The starting design is a 69-residue minibinder with three helices, the first and third of which lie against a four helix bundle protein from Sutterellaceae.

Target: MEKVVGADKGAEVPVIEPNKSGEVSAAKKEDFYTKMQNKMIDLRKQSNIYLNHAPKSEKYGLCQRIRNLEDEIFGLLIEARKRYWNKTSLTKLDVAHEQLRGYWRLFYELGYFDYRRGEKEPVTVSEDGVRRFKVINFMINEIGPMINGLIEAEKRKAKVAKEQTAVKEQAQEKADV

Starting design: MKKLEEMTKEELFEEAKENLEFILEIYPGEVDEEFEKEIRKALEKAYKKADKAEELLDLVNEMFAILFQ

A model of the two together, with the target as the first chain:
């Protein structure tokens, strides 16, 4: 089943023919990568805000690990976008995405959303921290199904290519007789 | 681009709805019609249940965490 959605906001959702066989078009895949890259940019912006308020002791620890992982995810999106056969890049992307989710949960469980330097007045501590975790978690979670969808689209591309090769080999065998 | 912390409940619902439609489009033939109907209904139910954006955010996070694991 294919349902065409515009790459940008508010676009009319095209009517999708049910159970269409075949591949996601090259142009539509470019739109998906553009949307995912834009979502990672937004995630990075929000991540910078939250990580800048973490304890200084984590600057080169957990915070750096999170930043490196976000950079790795963005780089894997660029790589997957450029490769004709990109299953390996997408599989690495899937793992890195799950790791990012895990490290932000660790950041939350360590109380770092509620961390305050000694000079600041306390805010409503746990409610603000929970809200911030929910925000970054939403940004992470929305990307996961998109990665899985690209993996499934790659599987379908490989299946079609295998079928086309088999047809070509049959035709060549006939011609040689 | 509006920050998620500044979104109203309605704005968050529209963002989640756009994300859902995008996800459903990229799954060619893997998502049956019953599942699509259920997931769209769940999003509508979450919108009606939540009083504030924070409550909607929590419900939508649960949805997306489950969606296509």
């Amino acid at each position: 089943m294919e349902k065409v959605v515009g790459a940008d906001k508010g676009a009319e959702v095209p009517v999708i023919e049910p159970n269409k066989s075949g591949e996601v078009s090259a142009a539509k895949k470019e739109d998906f990568y553009t949307k995912m890259q834009n979502k990672m940019i937004d995630l990075r912006k929000q991540s910078n805000i939250y990580l800048n308020h973490a304890p200084k002791s984590e600057k080169y620890g957990l915070c750096q690990r999170i930043r490196n992982l976000e950079d790795e995810i963005f780089g894997l999106l660029i790589e997957a976008r450029k490769r004709y056969w990109n299953k390996t890049s997408l599989t690495k992307l899937d793992v890195a995405h799950e790791q990012l989710r895990g490290y932000w949960r660790l950041f939350y469980e360590l109380g770092y959303f509620d961390y305050r330097r000694g000079e600041k007045e306390p805010v409503t501590v746990s409610e603000d921290g929970v809200r911030r975790f929910k925000v970054i978690n939403f940004m992470i979670n929305e990307i996961g199904p998109m990665i899985n969808g690209l993996i499934e689209a790659e599987k379908r591309k490989a299946k079609v290519a295998k079928e086309q090769t088999a047809v070509k080999e049959q035709a060549q065998e006939k011609a040689d007789v | 681009m509006k920050k998620l912390e500044e979104m109203t409940k309605e704005e968050l619902f529209e963002e989640a709805k756009e994300n859902l439609e995008f996800i459903l489009e990229i799954y060619p033939g893997e998502v049956d019609e019953e599942f699509e109907k259920e997931i769209r209904k769940a999003l509508e139910k979450a919108y009606k249940k939540a009083d504030k954006a924070e409550e909607l955010l929590d419900l939508v996070n649960e949805m997306f965490a489950i969606l296509f694991q």

Every structure and binding outcome here is a computed prediction, with no experiment behind it.

In the binder's opening loop, Leu4 rests on target Val135, Phe138 and Met139. Along helix 1, Asn19 hydrogen-bonds to target Lys39 and Glu142, while Phe22, Ile23 and Ile26 cover a nonpolar patch around target Phe32 and Met146. Helix 3 gathers around target Phe138.

Residues belong to the binder unless marked as the target's. Each trial alters the baseline, meaning the best design so far.

Problem: What do F22M, I23N, I26F and Y27I do to the interaction with the target?

Solution: Nothing notable; the predicted interaction holds, and the baseline stays. Met22 keeps the old contacts, Asn23 adds a hydrogen bond to the backbone of target Met146, and the larger Phe26 reaches target Lys28, Lys29 and Ala153. In the next loop, Ile27 loses the tyrosine's hydrogen bonds, so gains and losses may cancel.

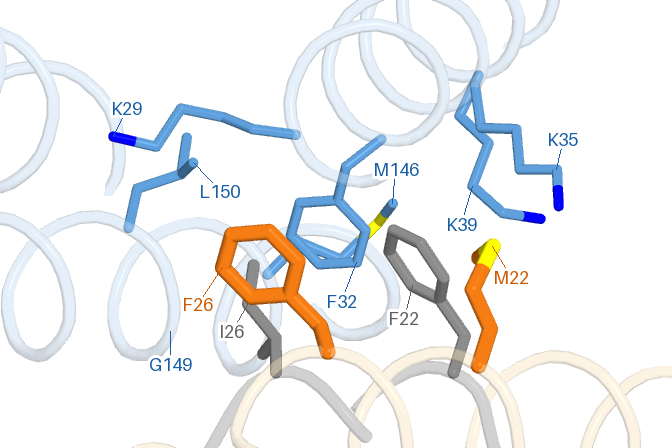
I26F and F22M, with old side chains gray, new ones orange, and target residues, including Phe32 and Met146, blue. Here and below, any dashes link polar atoms that lie close in one sampled model; only those that persist from model to model count as bonds in the text.

Problem: How does the variant with E25D, E30I, E36D and D58N stack up against the baseline?

Solution: Behind it in predicted binding, with no reliable placement on the target. Glu25 and Asp58 form salt bridges to target Lys28 and Lys134, respectively. Shortening one and neutralizing the other may disrupt both.

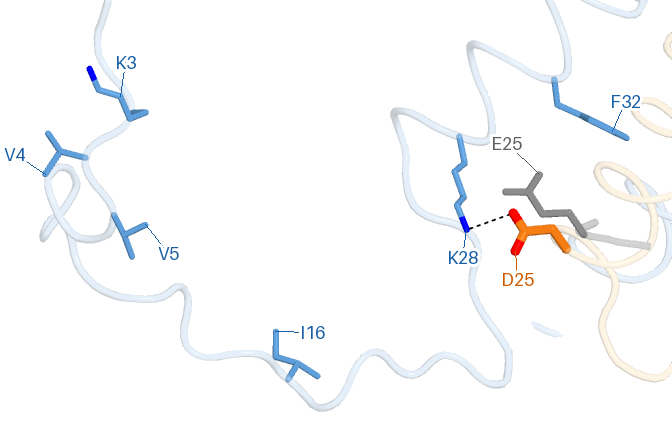
E25D, with target Lys28 and Phe32.

Problem: Which word fits binding with L4N, G29N, E54R and F68M, stronger or weaker?

Solution: Weaker, as modelled, and the bound arrangement is uncertain. Asn4 puts a polar amide where leucine meets a greasy surface, and Arg54 in helix 3 could repel target Arg131. Either might contribute.

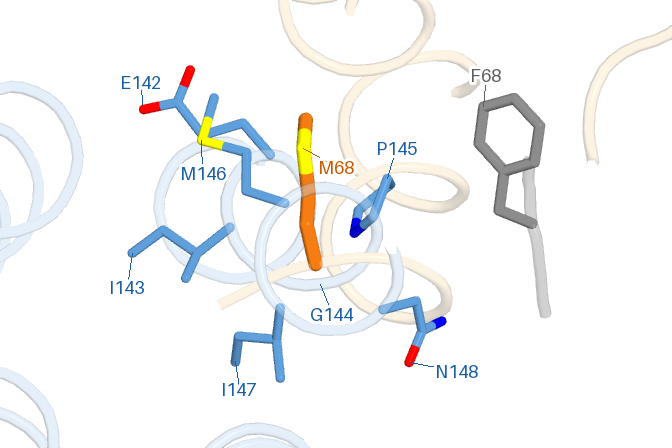
F68M, laid onto the earlier design's pose, with target Pro145 and Asn148.

Problem: Do A65P and L67F weaken or strengthen the association?

Solution: They weaken it in the prediction, leaving no trustworthy contacts to inspect. Both original residues only graze the target. Proline lacks a backbone amide hydrogen, so it may disturb the end of helix 3.

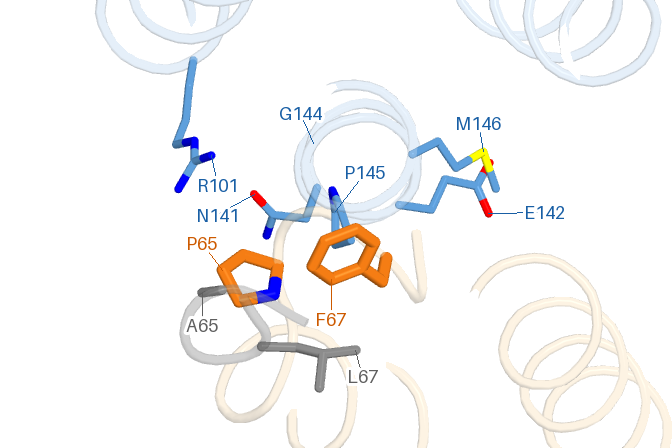
A65P and L67F, laid onto the earlier design's pose, with target Arg101, Asn141 and Pro145.

Problem: Is it true that the variant with E18M, F22W, E30S and N61D binds less tightly than the baseline?

Solution: True, by prediction, and where it sits is unclear. Tryptophan may crowd the space beside target Phe32, while Asp61 in helix 3 lacks the amide that lets asparagine donate hydrogen bonds to the target backbone.

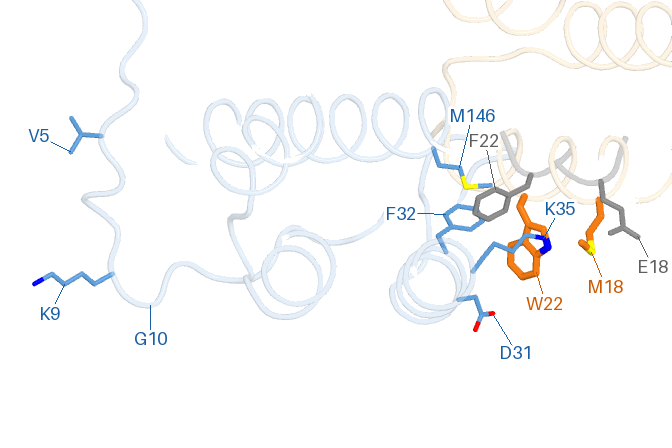
F22W and E18M, with target Phe32, Lys35 and Met146.

Problem: What happens to the interaction with E5D and V31A?

Solution: It is predicted to hold about steady, so the baseline remains. In the opening loop, Glu5 hydrogen-bonds to target Tyr50, whereas the shorter Asp5 forms a salt bridge with target Arg131, plausibly an even trade. Loop position 31 has no lasting contact either way.

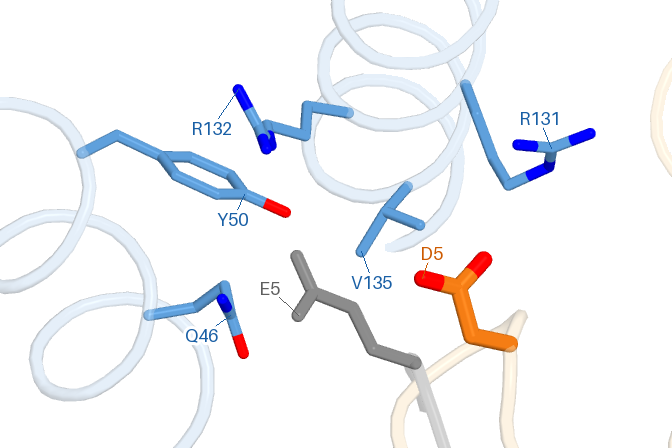
E5D, with target Tyr50 and Arg131.

Problem: How does the variant with K3L, L57I, V60L and F64Y compare with the baseline?

Solution: Ahead in predicted binding, and it becomes the baseline. Leu3 gives a previously unengaged loop position a nonpolar partner, target Ile49. In helix 3, Ile57, Leu60 and Tyr64 all stay against target Phe138 as the binder shifts, and Asn61 gains a hydrogen bond to target Asn141. No single change can take the credit.

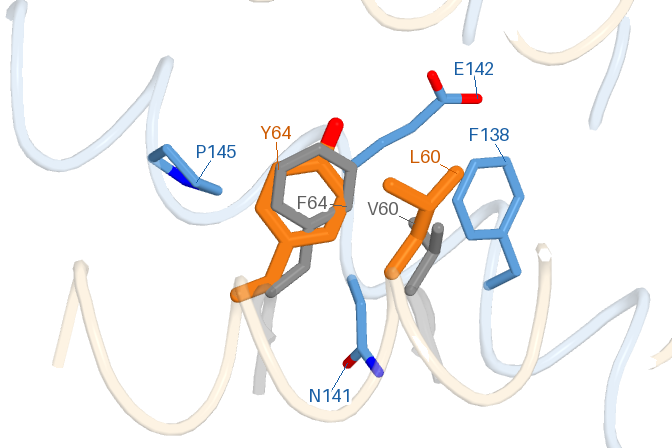
F64Y and V60L, with target Phe138, Asn141 and Glu142.

Problem: Is binding stronger or weaker with F22M and Y27R?

Solution: Stronger, as computed, and both changes carry forward. Flexible Met22 stays on target Phe32 and Lys35. Arg27 exchanges the tyrosine's packing and hydrogen bond for glancing contacts around target Pro145 and Asn148. These contacts do not explain the gain.

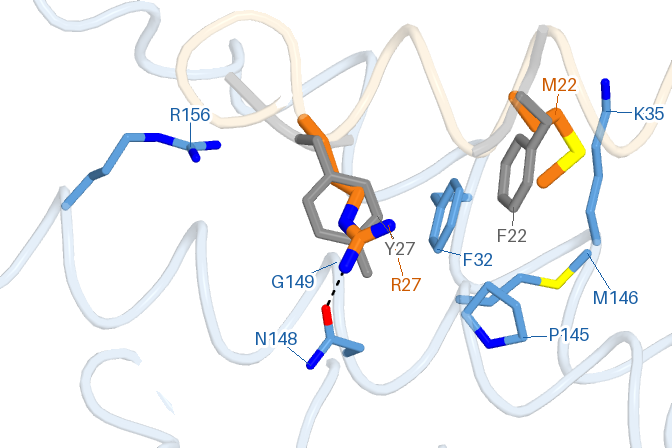
F22M and Y27R, with target Phe32, Lys35, Pro145 and Asn148.

Problem: Do E18K, E25T, I26L and P28T weaken or strengthen the association?

Solution: Neither, in the prediction, and the baseline stands. Helix 1 gives up salt bridges to target Lys35 and Lys28, but Thr25 settles against target Lys28 and Phe32, and Leu26 reaches target Met146. Packing may offset the lost charge pairs. Thr28, like the proline, only brushes the target.

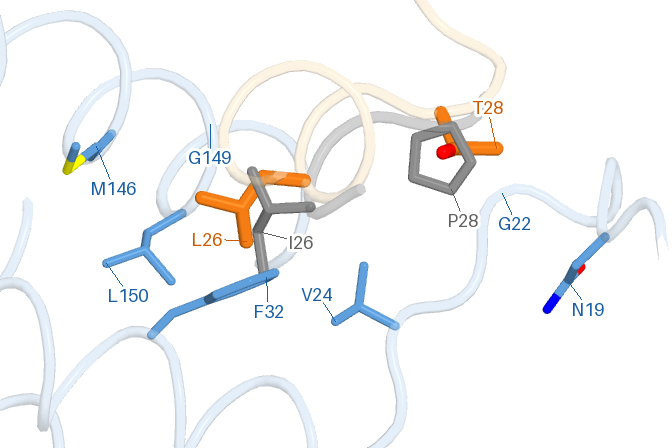
I26L and P28T, with target Gly22, Phe32 and Met146.

Problem: True or false: does the variant with M7L and E15K bind less tightly than the baseline?

Solution: False; it is predicted to bind far more tightly and becomes the baseline. Glu15 in helix 1 pairs with target Lys39 but sits near the like charge of target Glu142. Lys15 removes that repulsion and lies on target Phe138, which may outweigh its own proximity to target Lys39. Loop position 7 has no stable target contact before or after, though it could help indirectly.

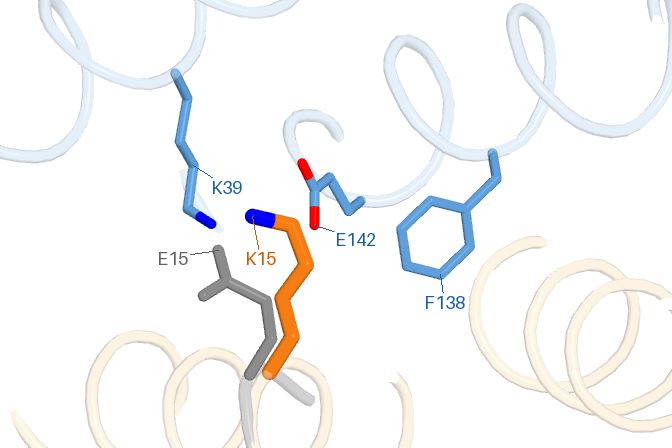
E15K, with target Lys39, Phe138 and Glu142.

Problem: What do L3V, E5Y, I23F and R27Y do to the interaction?

Solution: They greatly loosen the modelled interaction. The shorter Val3 loses target Ile49, Tyr5 hydrogen-bonds to target Arg117 instead of Tyr50, and Phe23 leaves target Met146. Arg27, which in this baseline hydrogen-bonds to target Asn148 and the Pro145 backbone, gives way to a ring resting on target Glu152. The damage may be shared among these sites.

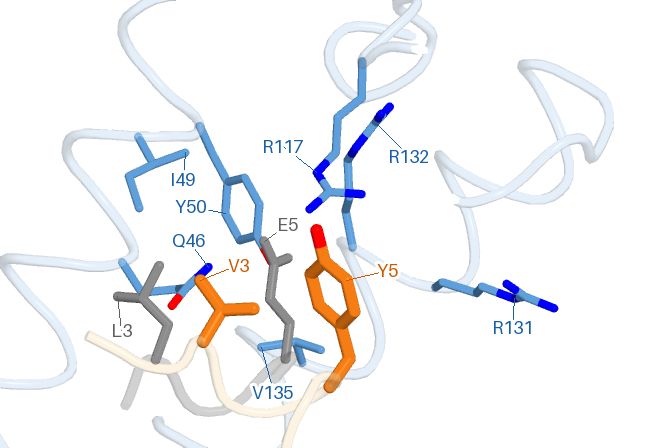
E5Y and L3V, with target Ile49, Tyr50 and Arg117.

Problem: Where does the variant with N19L and F68N stand against the baseline?

Solution: Behind it on computed binding. Leu19 fills the same spot on helix 1, but its hydrocarbon side chain cannot hydrogen-bond to target Lys39 and Glu142. That probably costs more than Asn68, in the tail, gains by touching target Gly144.

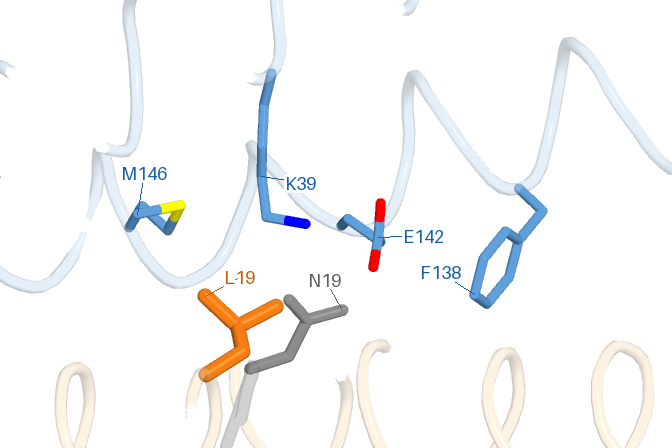
N19L, with target Lys39, Glu142 and Met146.

Problem: Stronger or weaker: which describes binding with E25D and L67A?

Solution: Weaker, the prediction says. Position 25 leaves the like charge of target Asp31, and Ala67 loses only a faint touch on target Pro145, which explains little. The cost may lie elsewhere, as Lys15 comes off target Phe138 and the Ile26 backbone loses its hydrogen bond to target Arg156.

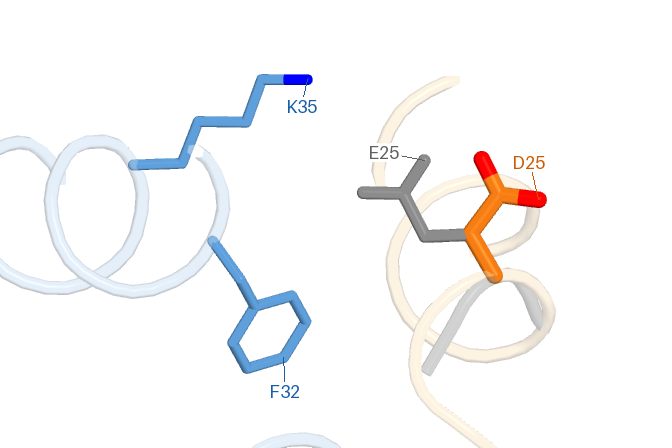
E25D, with target Phe32 and Lys35.

Problem: Do N19E and I26Y strengthen or weaken the association?

Solution: They are predicted to weaken it sharply. Glu19 forms a salt bridge with target Lys39 but brings negative charge beside target Glu142, a mixed pair that neutral asparagine may suit better. The bulkier Tyr26 reaches target Lys29 and Ala153 while losing target Val24 and Arg156.

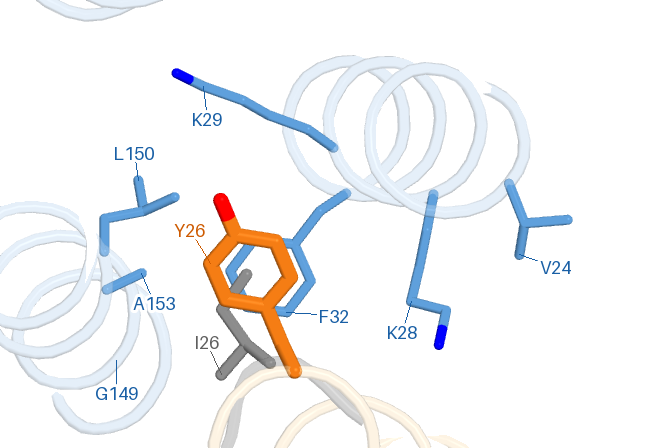
I26Y, with target Val24, Lys29, Phe32 and Ala153.

Problem: Is it true that the variant with E25Y, R27Y, G29P and E54T binds less tightly than the baseline?

Solution: True, and by a wide predicted margin. Tyr27 lacks the arginine's hydrogen bonds, and uncharged Thr54 forfeits a salt bridge from helix 3 to target Lys134. Tyr25 finds target Val24 and Lys28, but Pro28 slips off the target, perhaps because rigid Pro29 reshapes the loop.

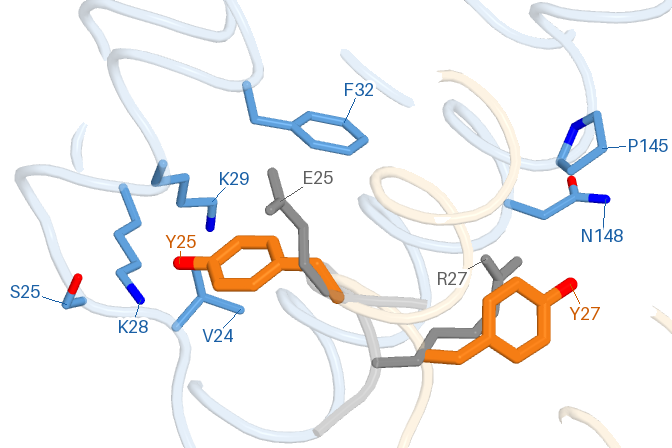
E25Y and R27Y, with target Val24, Lys28, Pro145 and Asn148.

Problem: What effect do L4I, P28Y, E54W and D58Y have on the interaction?

Solution: They loosen it markedly, as modelled. Ile4 keeps the leucine's partners, and Tyr28 finds target Pro18. On helix 3, however, aromatic rings replace the acids paired with target Lys134, making the lost salt bridges a plausible cause.

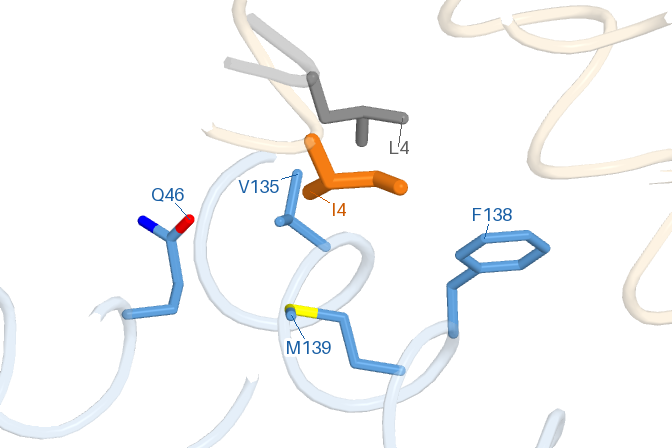
L4I, with target Val135, Phe138 and Met139.

Problem: How does the variant with R27M and I57V fare against the baseline?

Solution: Far behind in expected binding. Met27 touches target Gly149 but cannot donate the arginine's hydrogen bonds. Val57 still meets target Lys134, so suspicion falls mainly on position 27, although the changes are not tested apart.

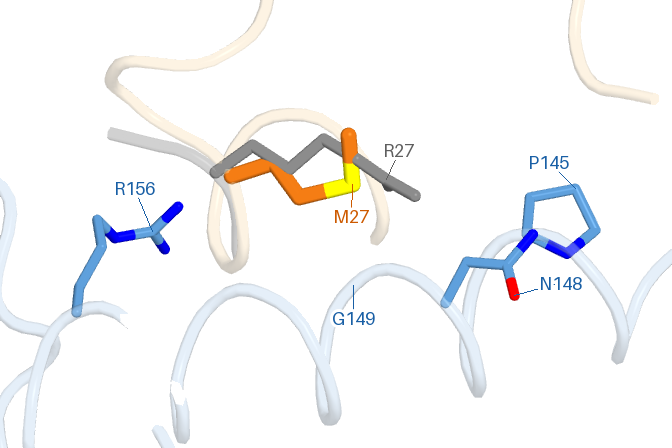
R27M, with target Pro145, Asn148 and Gly149.

Problem: Do L4K and L12T weaken or strengthen the association?

Solution: They weaken the predicted association severely. Lys4 abandons target Val135, Phe138 and Met139 for a backbone hydrogen bond to target Gln46, probably because a charge is poorly suited to that nonpolar patch. The neighbouring Glu5 rearranges its contacts, while Thr12 in helix 1 remains on target Phe138.

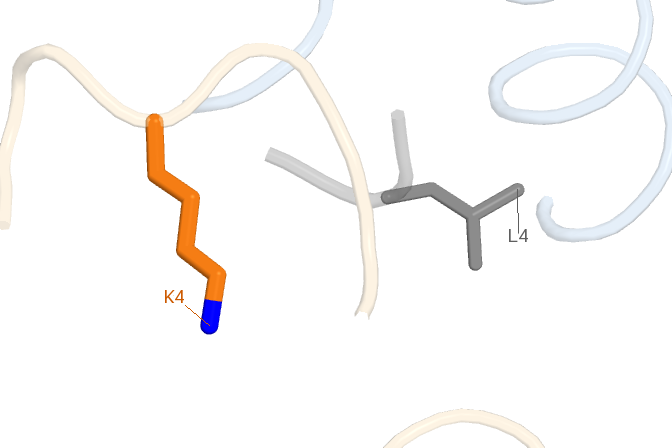
L4K, with the old binder laid onto the new pose and no target residue near enough to draw.

The best design overall comes from the M7L and E15K trial and also carries K3L, F22M, Y27R, L57I, V60L and F64Y. It is predicted to bind far better than the start, through a confidently modelled interface.

Final design: MKLLEELTKEELFEKAKENLEMILEIRPGEVDEEFEKEIRKALEKAYKKADKAEELIDLLNEMYAILFQ

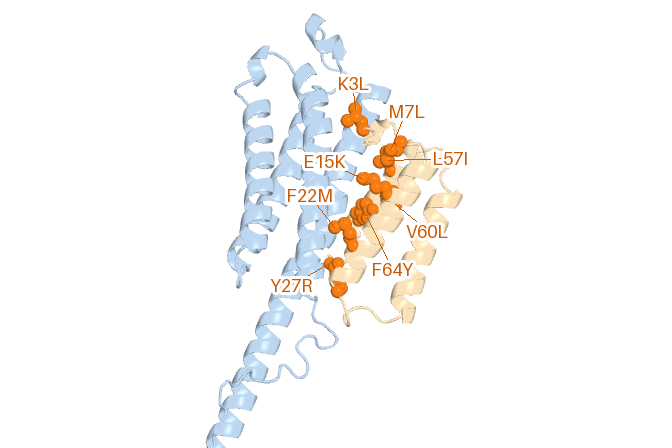
The final complex, with the target pale blue, the binder pale orange, and side chains that differ from the start as orange spheres.

Since the changes come in groups, the needs of each position are inferences. The predictions favor leucines at binder positions 3 and 4, against target Ile49 and the patch around target Val135. They favor surrounding target Phe138 with Leu12, Lys15, Leu60, Asn61 and Tyr64, and covering the surface around target Phe32 and Met146 with nonpolar Met22, Ile23 and Ile26, where some substitution is tolerated.

Among polar contacts, they favor a neutral amide at position 19 between target Lys39 and Glu142, arginine at 27 donating hydrogen bonds to target Pro145 and Asn148, and acids at 54 and 58 facing target Lys134. They weigh against a polar or charged residue at 4, proline in helix 3, and nonpolar or aromatic replacements that sacrifice those hydrogen bonds and salt bridges.